# A minibinder against the exodeoxyribonuclease 7 small subunit

The target is the exodeoxyribonuclease 7 small subunit from Actinomycetes.

Target sequence: MSRSAPRATPPTEPAEAPAQQGDPVSYEAARDELADVVGRLEAGGLSLEESLTLWERGEHLAAVCTRLLAGARSRVEDVLARAEAADED

Starting binder sequence: DSSDVDLKEIISRMRSTFNSIGGNSELLEFFAGAIFALVKAIFAAYMRGEPEEEIKSIEESFEEIRESVDNGENERAAEIMESVLDRIDELLQ

Modelled complex:
């Protein structure tokens, strides 16, 4: 068990880094960053590797947007379900 | 095949991401643009020739996708996206 280098291979690169650092906290912020990513891709002049890196960021931003919207939708449905249950009771 | 880039996996992720966005027209528009830009970068890196006719045909399909999204026809946009991604996959064989 190494203690001096917790940045070892497992959690920092594939799963943890994109989830925390730089993630937008609002739909509008995520949308704006996605638009910027798309603009950089459309401008061209990038290697395939650079374009894939930007694409993967765009994928992540789309997932962030979808999650934020799904959270808002779930909250509305919860309010409506509670209103319906109260009416029935 | 000296490259580790899995083009079929990339195309599969394009398809999956576009379909998962659902009815959000703003995101569909952004992602159609991003997919087309990435496709052009793939063609530039992978196809030695200049596939101008194929790129024009693909661009027309992406214009149809944008029109469908603008009209609120998101299922049609997804059908066109699947068709164009199938064509791209064949071209990269």
């Amino acid at each position: 068990m190494s203690r001096s280098a917790p940045r070892a291979t497992p959690p920092t690169e594939p799963a943890e880094a994109p989830a925390q650092q730089g993630d937008p906290v609002s739909y509008e912020a995520a949308r704006d960053e996605l638009a910027d990513v798309v603009g950089r891709l459309e401008a061209g002049g990038l290697s395939l590797e650079e374009s894939l890196t930007l694409w993967e960021r765009g994928e992540h931003l789309a997932a962030v947007c979808t999650r934020l919207l799904a959270g808002a939708r779930s909250r509305v449905e919860d309010v409506l379900a509670r209103a319906e249950a109260a009416d029935e009771d | 095949d000296s490259s580790d880039v899995d083009l079929k996996e990339i195309i599969s992720r394009m398809r999956s991401t576009f379909n998962s966005i659902g009815g959000n027209s703003e995101l569909l528009e952004f992602f159609a643009g991003a997919i087309f830009a990435l496709v052009k970068a793939i063609f530039a890196a992978y196809m030695r020739g200049e596939p101008e006719e194929e790129i024009k045909s693909i661009e027309e399909s992406f214009e149809e996708i944008r029109e469908s999204v603008d009209n609120g026809e998101n299922e049609r946009a997804a059908e066109i996206m699947e068709s164009v991604l199938d064509r791209i996959d064949e071209l990269l064989q």

All structures and binding effects here are model predictions, and experiments might show something different.

## Around target residues W55 and Y27

With M14I and R66K, predicted binding came out weaker than for the starting design. Binder M14, in helix 1, lay against the target's W55, and isoleucine kept that contact. In helix 3, R66 had formed a salt bridge with target E42, which lysine only grazed. Either the lost bridge or the stiffer, branched side chain at 14 could have been responsible.

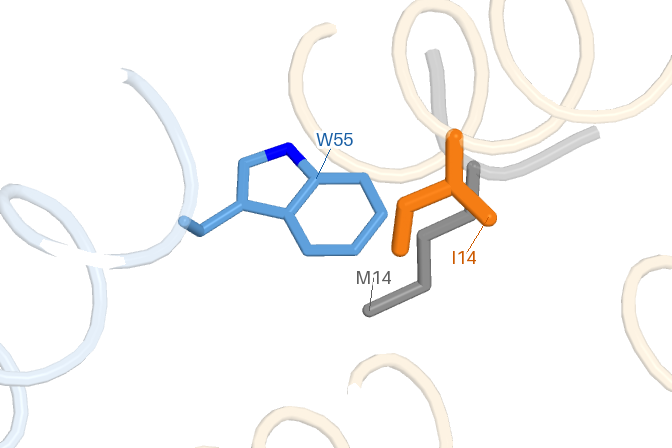
M14I beside target W55, with the old side chain in gray, the new one in orange and the target in blue. Each close-up shows one of several predicted models, with close polar atoms joined by dashes; the discussion ignores those that don't recur across predictions.

The L27K, R66K variant was expected to bind much less strongly. Binder L27, in helix 2, had rested on target C65, but the new complex could not be modelled reliably. A charge is costly on a nonpolar patch, which makes L27K a plausible culprit, although R66K came with it.

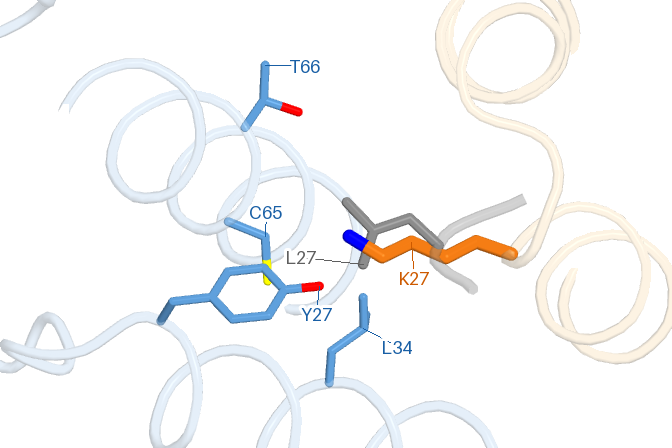
L27K with target Y27, L34, C65 and T66.

L27Y, F31T and R66K together seemed to diminish predicted affinity sharply. Binder F31, in helix 2, had spanned the target's L34, W55, G58, E59 and A62, a surface that threonine is too small to cover, while tyrosine added bulk and a hydroxyl at 27. With no dependable arrangement of the chains to inspect, these remained inferences.

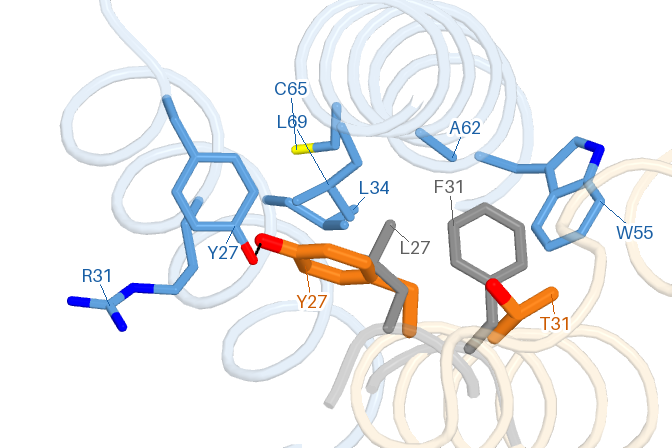
L27Y and F31T with target Y27, R31, L34, W55, A62, C65 and L69.

The variant with E26Y and A45V, both in helix 2, was predicted to be affinity-lowering. Binder E26 had made a hydrogen bond to target Y27 and a salt bridge with target R31. Tyrosine still leaned on R31 but made neither bond. Valine at 45 touched target L48 as alanine had, so the lost polar bonds were the likelier cause.

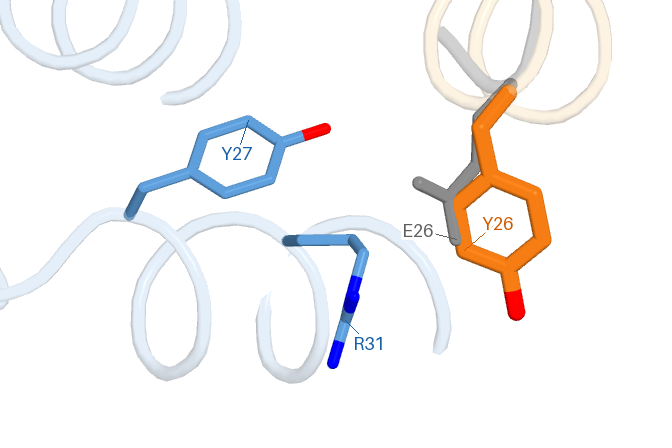
E26Y with target Y27 and R31.

With M14W, E26W and L38F, computed binding came out far weaker than for the running best, still the starting design. Binder L38, in helix 2, had nestled among target S51, L52 and W55. The aromatic rings may have crowded both sites next to W55, and E26W removed the charge facing target R31, but the placement of the binder was too uncertain to check.

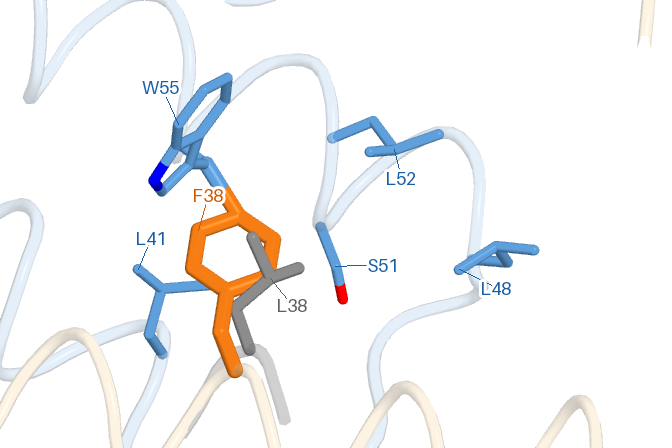
L38F with target L41, L48, S51, L52 and W55.

The I10V, L27A, L38Q variant was also predicted to bind far less strongly, again without a trustworthy model of the complex. Binder I10, in helix 1, had touched target L52, as had L38, while L27 had covered target C65. Shortening two of these side chains and making the third polar presumably removed too much nonpolar surface at once.

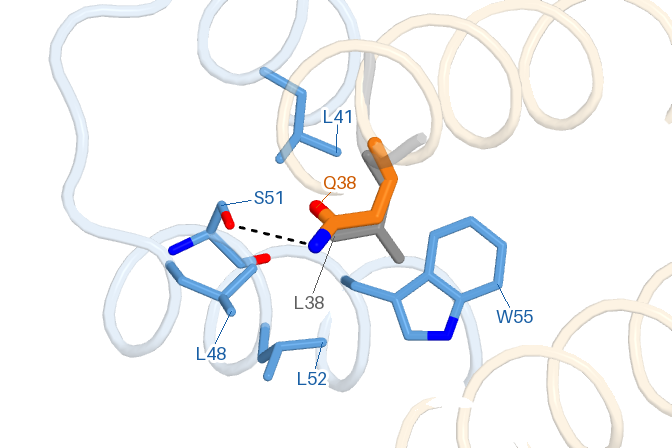
L38Q with target L41, L48, S51, L52 and W55.

## Along helix 2, from target L34 to L48

S3G, F30L and D89S seemed to enhance predicted affinity, and this variant became the running best. Binder positions 3, in the opening loop, and 89, in helix 4, had no lasting contact with the target in either form. Leucine at 30 met the same target residues as phenylalanine, R31, L34 and A35, and neighbouring binder L27 now also reached target Y27. A smaller side chain may have let helix 2 settle more snugly, though the distant mutations could have contributed.

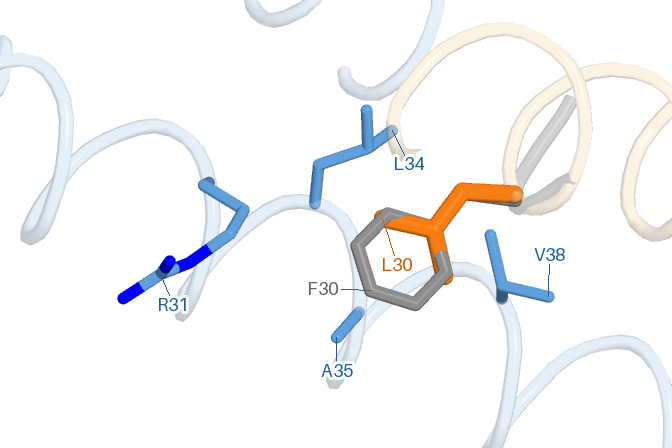
F30L with target R31, L34, A35 and V38.

The I21P, A41M variant was predicted to be affinity-lowering. Binder A41, in helix 2, had only brushed target L48 and S51. Methionine made fuller contact with S51, and binder F31 regained target L34, so the contacts did not explain the decline. Proline at 21 skimmed target T66 just as isoleucine had, but it lacks a backbone NH and may have disturbed the end of helix 1.

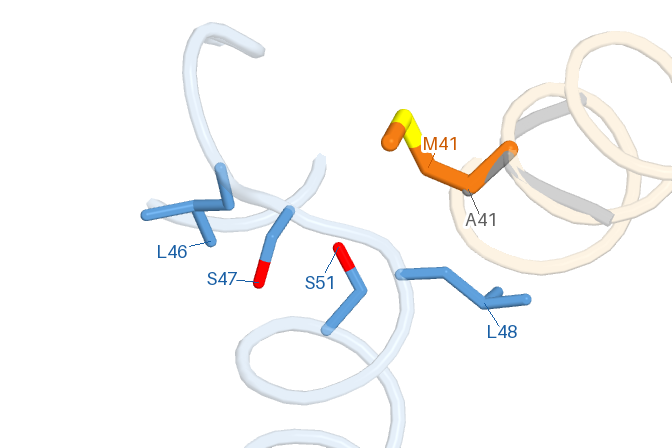
A41M with target L46, S47, L48 and S51.

With R13H, T17Y and A41I, modelled binding came out far weaker than for the running best. In helix 1, binder R13 had formed a salt bridge with target E59, which the shorter, mostly neutral histidine hardly reached. Tyrosine at 17 lay against E59 but could not replace the charge. Isoleucine at 41 pressed on target L41 and S51 while binder A45 lost target L48, perhaps because the branched side chain propped that end of the helix away.

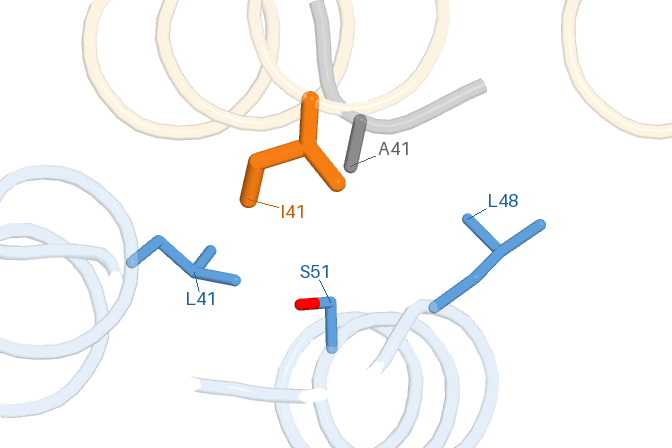
A41I with target L41, L48 and S51.

The I21T, A45L, Y46F variant was expected to bind much less strongly. Threonine gave up the faint contact of binder I21 with target T66, and positions 45 and 46 both stayed on target L48. Farther back along helix 2, binder F31 gained target L34 but lost W55. Extra bulk at 45 may have shifted the helix, although no mutation was isolated.

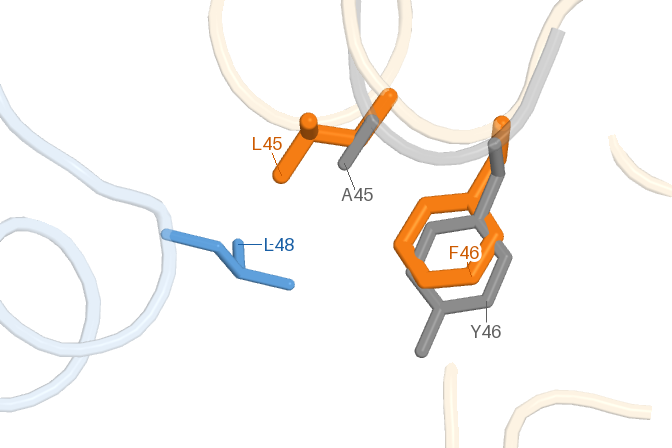
A45L and Y46F with target L48.

A37S, A41K and A45N seemed to leave predicted affinity intact, and were not kept. Serine at binder 37 held target L41 but lost E42, and asparagine at 45 stayed against target L48. Lysine at 41 lay along L48 and hydrogen-bonded to the backbone of target L46. This edge evidently had room for polar groups, even long ones, and the new bond may have offset a loss nearby.

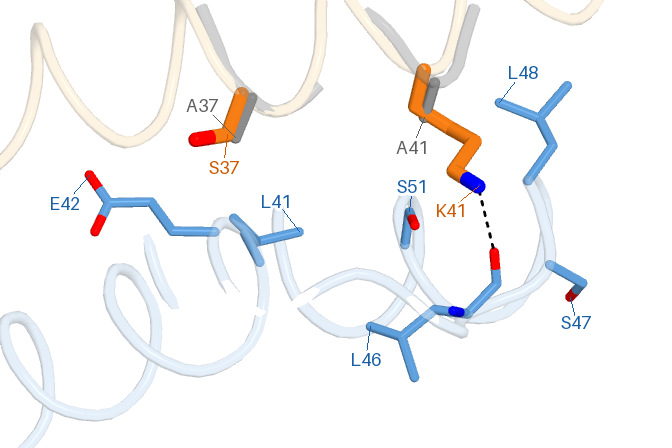
A41K and A37S with target L41, E42, L46, S47, L48 and S51.

## The surface around target W55 and E59

The F31L, M47F variant was predicted to be affinity-enhancing and took over as the running best. Leucine at binder 31 kept target W55 and A62 but let go of E59. Meanwhile binder T17 gained W55 and binder L30 gained target V38, suggesting that the smaller side chain allowed its neighbours closer. Loop position 47 had no persistent target contact, so any effect of M47F was presumably indirect.

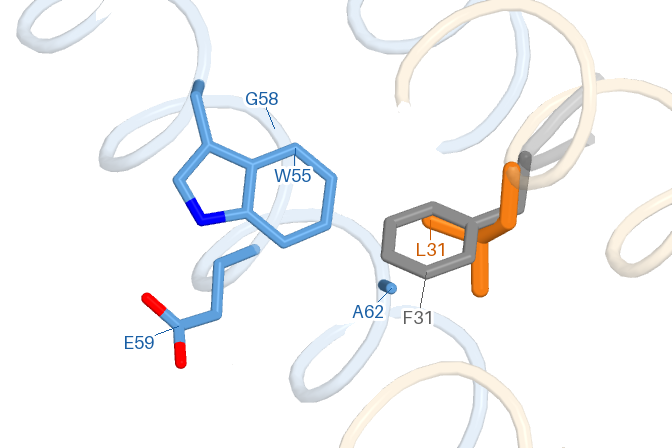
F31L with target W55, G58, E59 and A62.

With S20D, E26R and I35V, computed binding came out weaker than for the running best. Arginine at binder 26 lost the hydrogen bond to target Y27 and set a positive charge against target R31 in place of the salt bridge. Aspartate at 20 stayed marginal to target T66, and valine at 35 still touched target W55. Elsewhere, binder T17, L30 and L31 lost target W55, V38 and A62, respectively. As with E26Y, the missing carboxylate was a reasonable suspect.

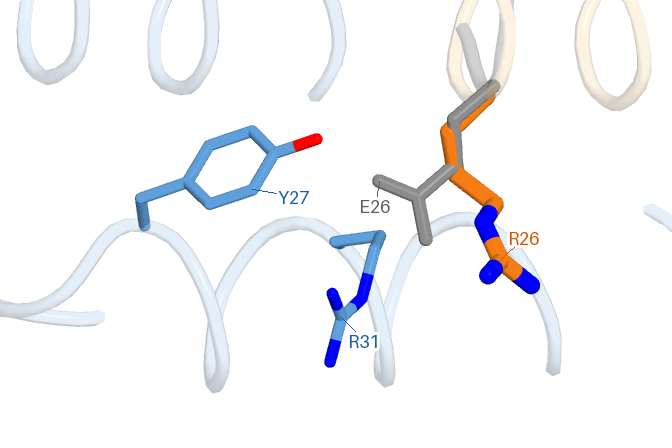
E26R with target Y27 and R31.

The L31F, I35T, E50N variant was predicted to bind more strongly, and became the running best. Phenylalanine returned to binder 31, touching target W55 and E59 rather than W55 and A62. At 35, threonine replaced a nonpolar contact with a hydrogen bond to W55, whose indole NH can donate to a hydroxyl. Binder R13 spread onto target W55 and E56, while binder T17 and A34 left W55 and A37 left target E42. Loop position 50 made no steady contact. Since the earlier gain had come with the opposite change at 31, the new hydrogen bond is an attractive explanation, though it was never tested alone.

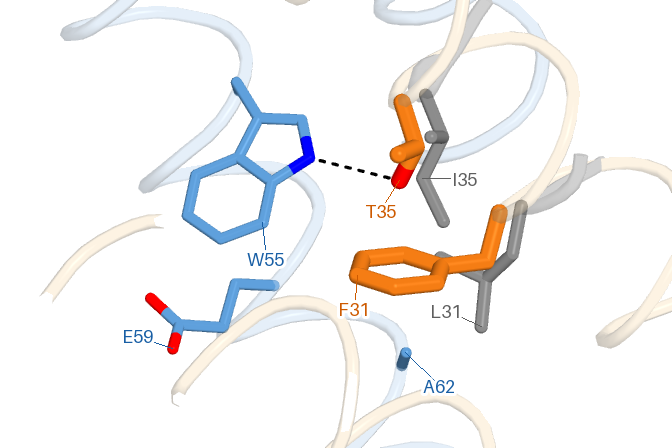
L31F and I35T with target W55, E59 and A62.

## The periphery and the W55 face

S2N and I88V seemed to leave predicted affinity unchanged, and the running best stood. Neither binder position, one in the opening loop and one in helix 4, engaged the target before or after these conservative swaps.

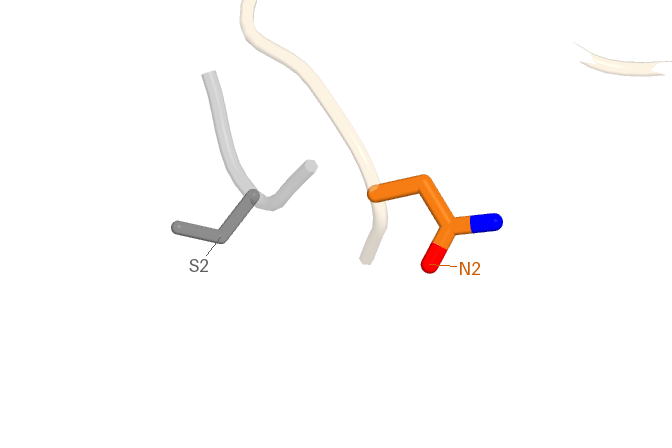
S2N, with no target residue near enough to be drawn.

The F31W, L38Q, R66K variant was predicted to be affinity-preserving and was not carried forward. Tryptophan at binder 31 covered target W55 and E59 as phenylalanine had. Glutamine at 38 lost target L52, kept W55 and hydrogen-bonded to S51. Binder T35 lost its bond to W55, while binder I10 gained W55 and A37 regained target E42, so gains and losses may have cancelled. Binder position 66 by now made no steady target contact, whether as arginine or lysine. L38Q was therefore tolerable in this setting, which casts suspicion on its earlier companions, I10V and L27A.

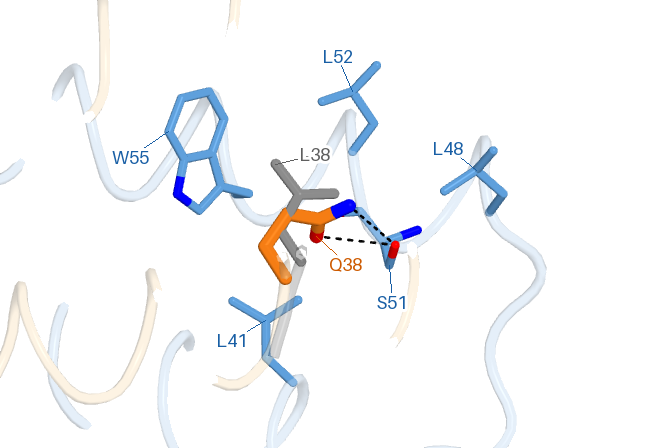
L38Q in this later variant, with target L41, L48, S51, L52 and W55.

With I21L and I88V, modelled binding came out about equal to the running best, which was retained. Leucine at binder 21 only skimmed target A62 and T66, like the isoleucine it replaced, and position 88 remained uninvolved.

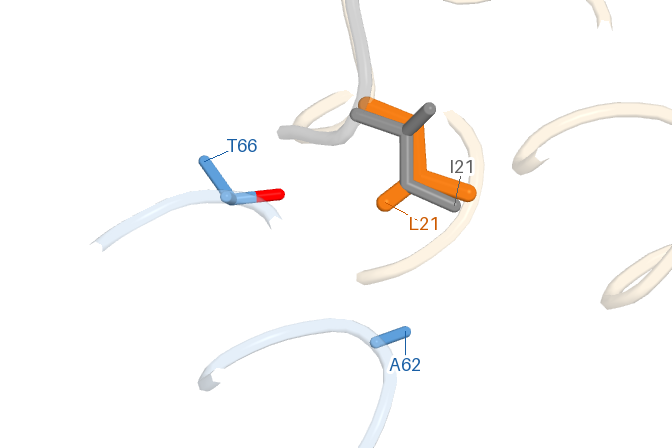
I21L with target A62 and T66.

The R13Q, M14K, F31N variant was expected to bind far less strongly. Binder R13 had made salt bridges with target E56 and E59 and, together with M14 and F31, had covered target W55. The mutations removed the charge at 13 and put charged or polar groups beside the tryptophan, likely undermining that whole surface. No reliable complex emerged to confirm this.

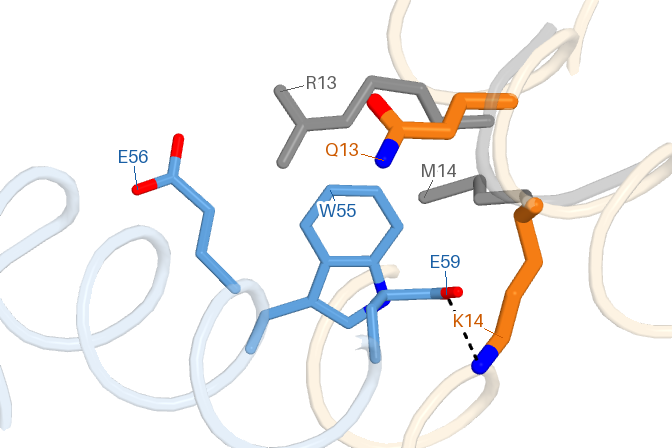
R13Q and M14K with target W55, E56 and E59.

## What the target wants from a binder

The best design overall was the variant that introduced L31F, I35T and E50N. Relative to the start, it carried S3G, F30L, I35T, M47F, E50N and D89S, with F31 restored. It was predicted to bind far better than the start, through a confidently modelled interface.

Final binder sequence: DSGDVDLKEIISRMRSTFNSIGGNSELLELFAGATFALVKAIFAAYFRGNPEEEIKSIEESFEEIRESVDNGENERAAEIMESVLDRISELLQ

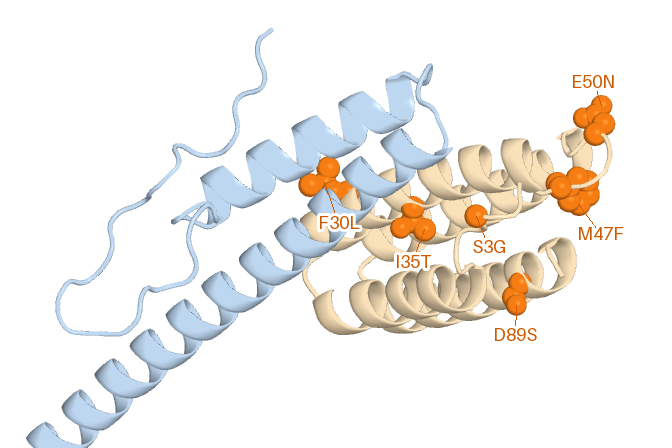
The final complex, with the target in pale blue, the binder in pale orange and side chains that differ from the start as orange spheres.

Because mutations always came in groups, preferences at single positions are inferences. The predictions favor a nonpolar core around target W55 and L52, supplied by binder I10, M14, F31 and L38, with T35 offering a hydrogen bond to W55. Position 31 accommodated leucine, phenylalanine or tryptophan, and 38 accepted a glutamine that could bond to target S51. Along helix 2, the predictions favor leucine at 27 against target Y27 and C65, leucine at 30 against target L34, A35 and V38, and alanine at 37 against target L41, with A41 and Y46 meeting target L48.

They also favor complementary charges on either side of that core: binder R13 facing target E56 and E59, and binder E26 facing target R31, with E26 and N24 hydrogen-bonding to target Y27.

The changes to avoid are those that kept appearing in variants predicted to bind less well: removing the charge at 13 or 26, replacing M14 or L27, putting a small polar residue at 31, and adding nonpolar bulk at 41 or 45, where polar side chains were tolerated.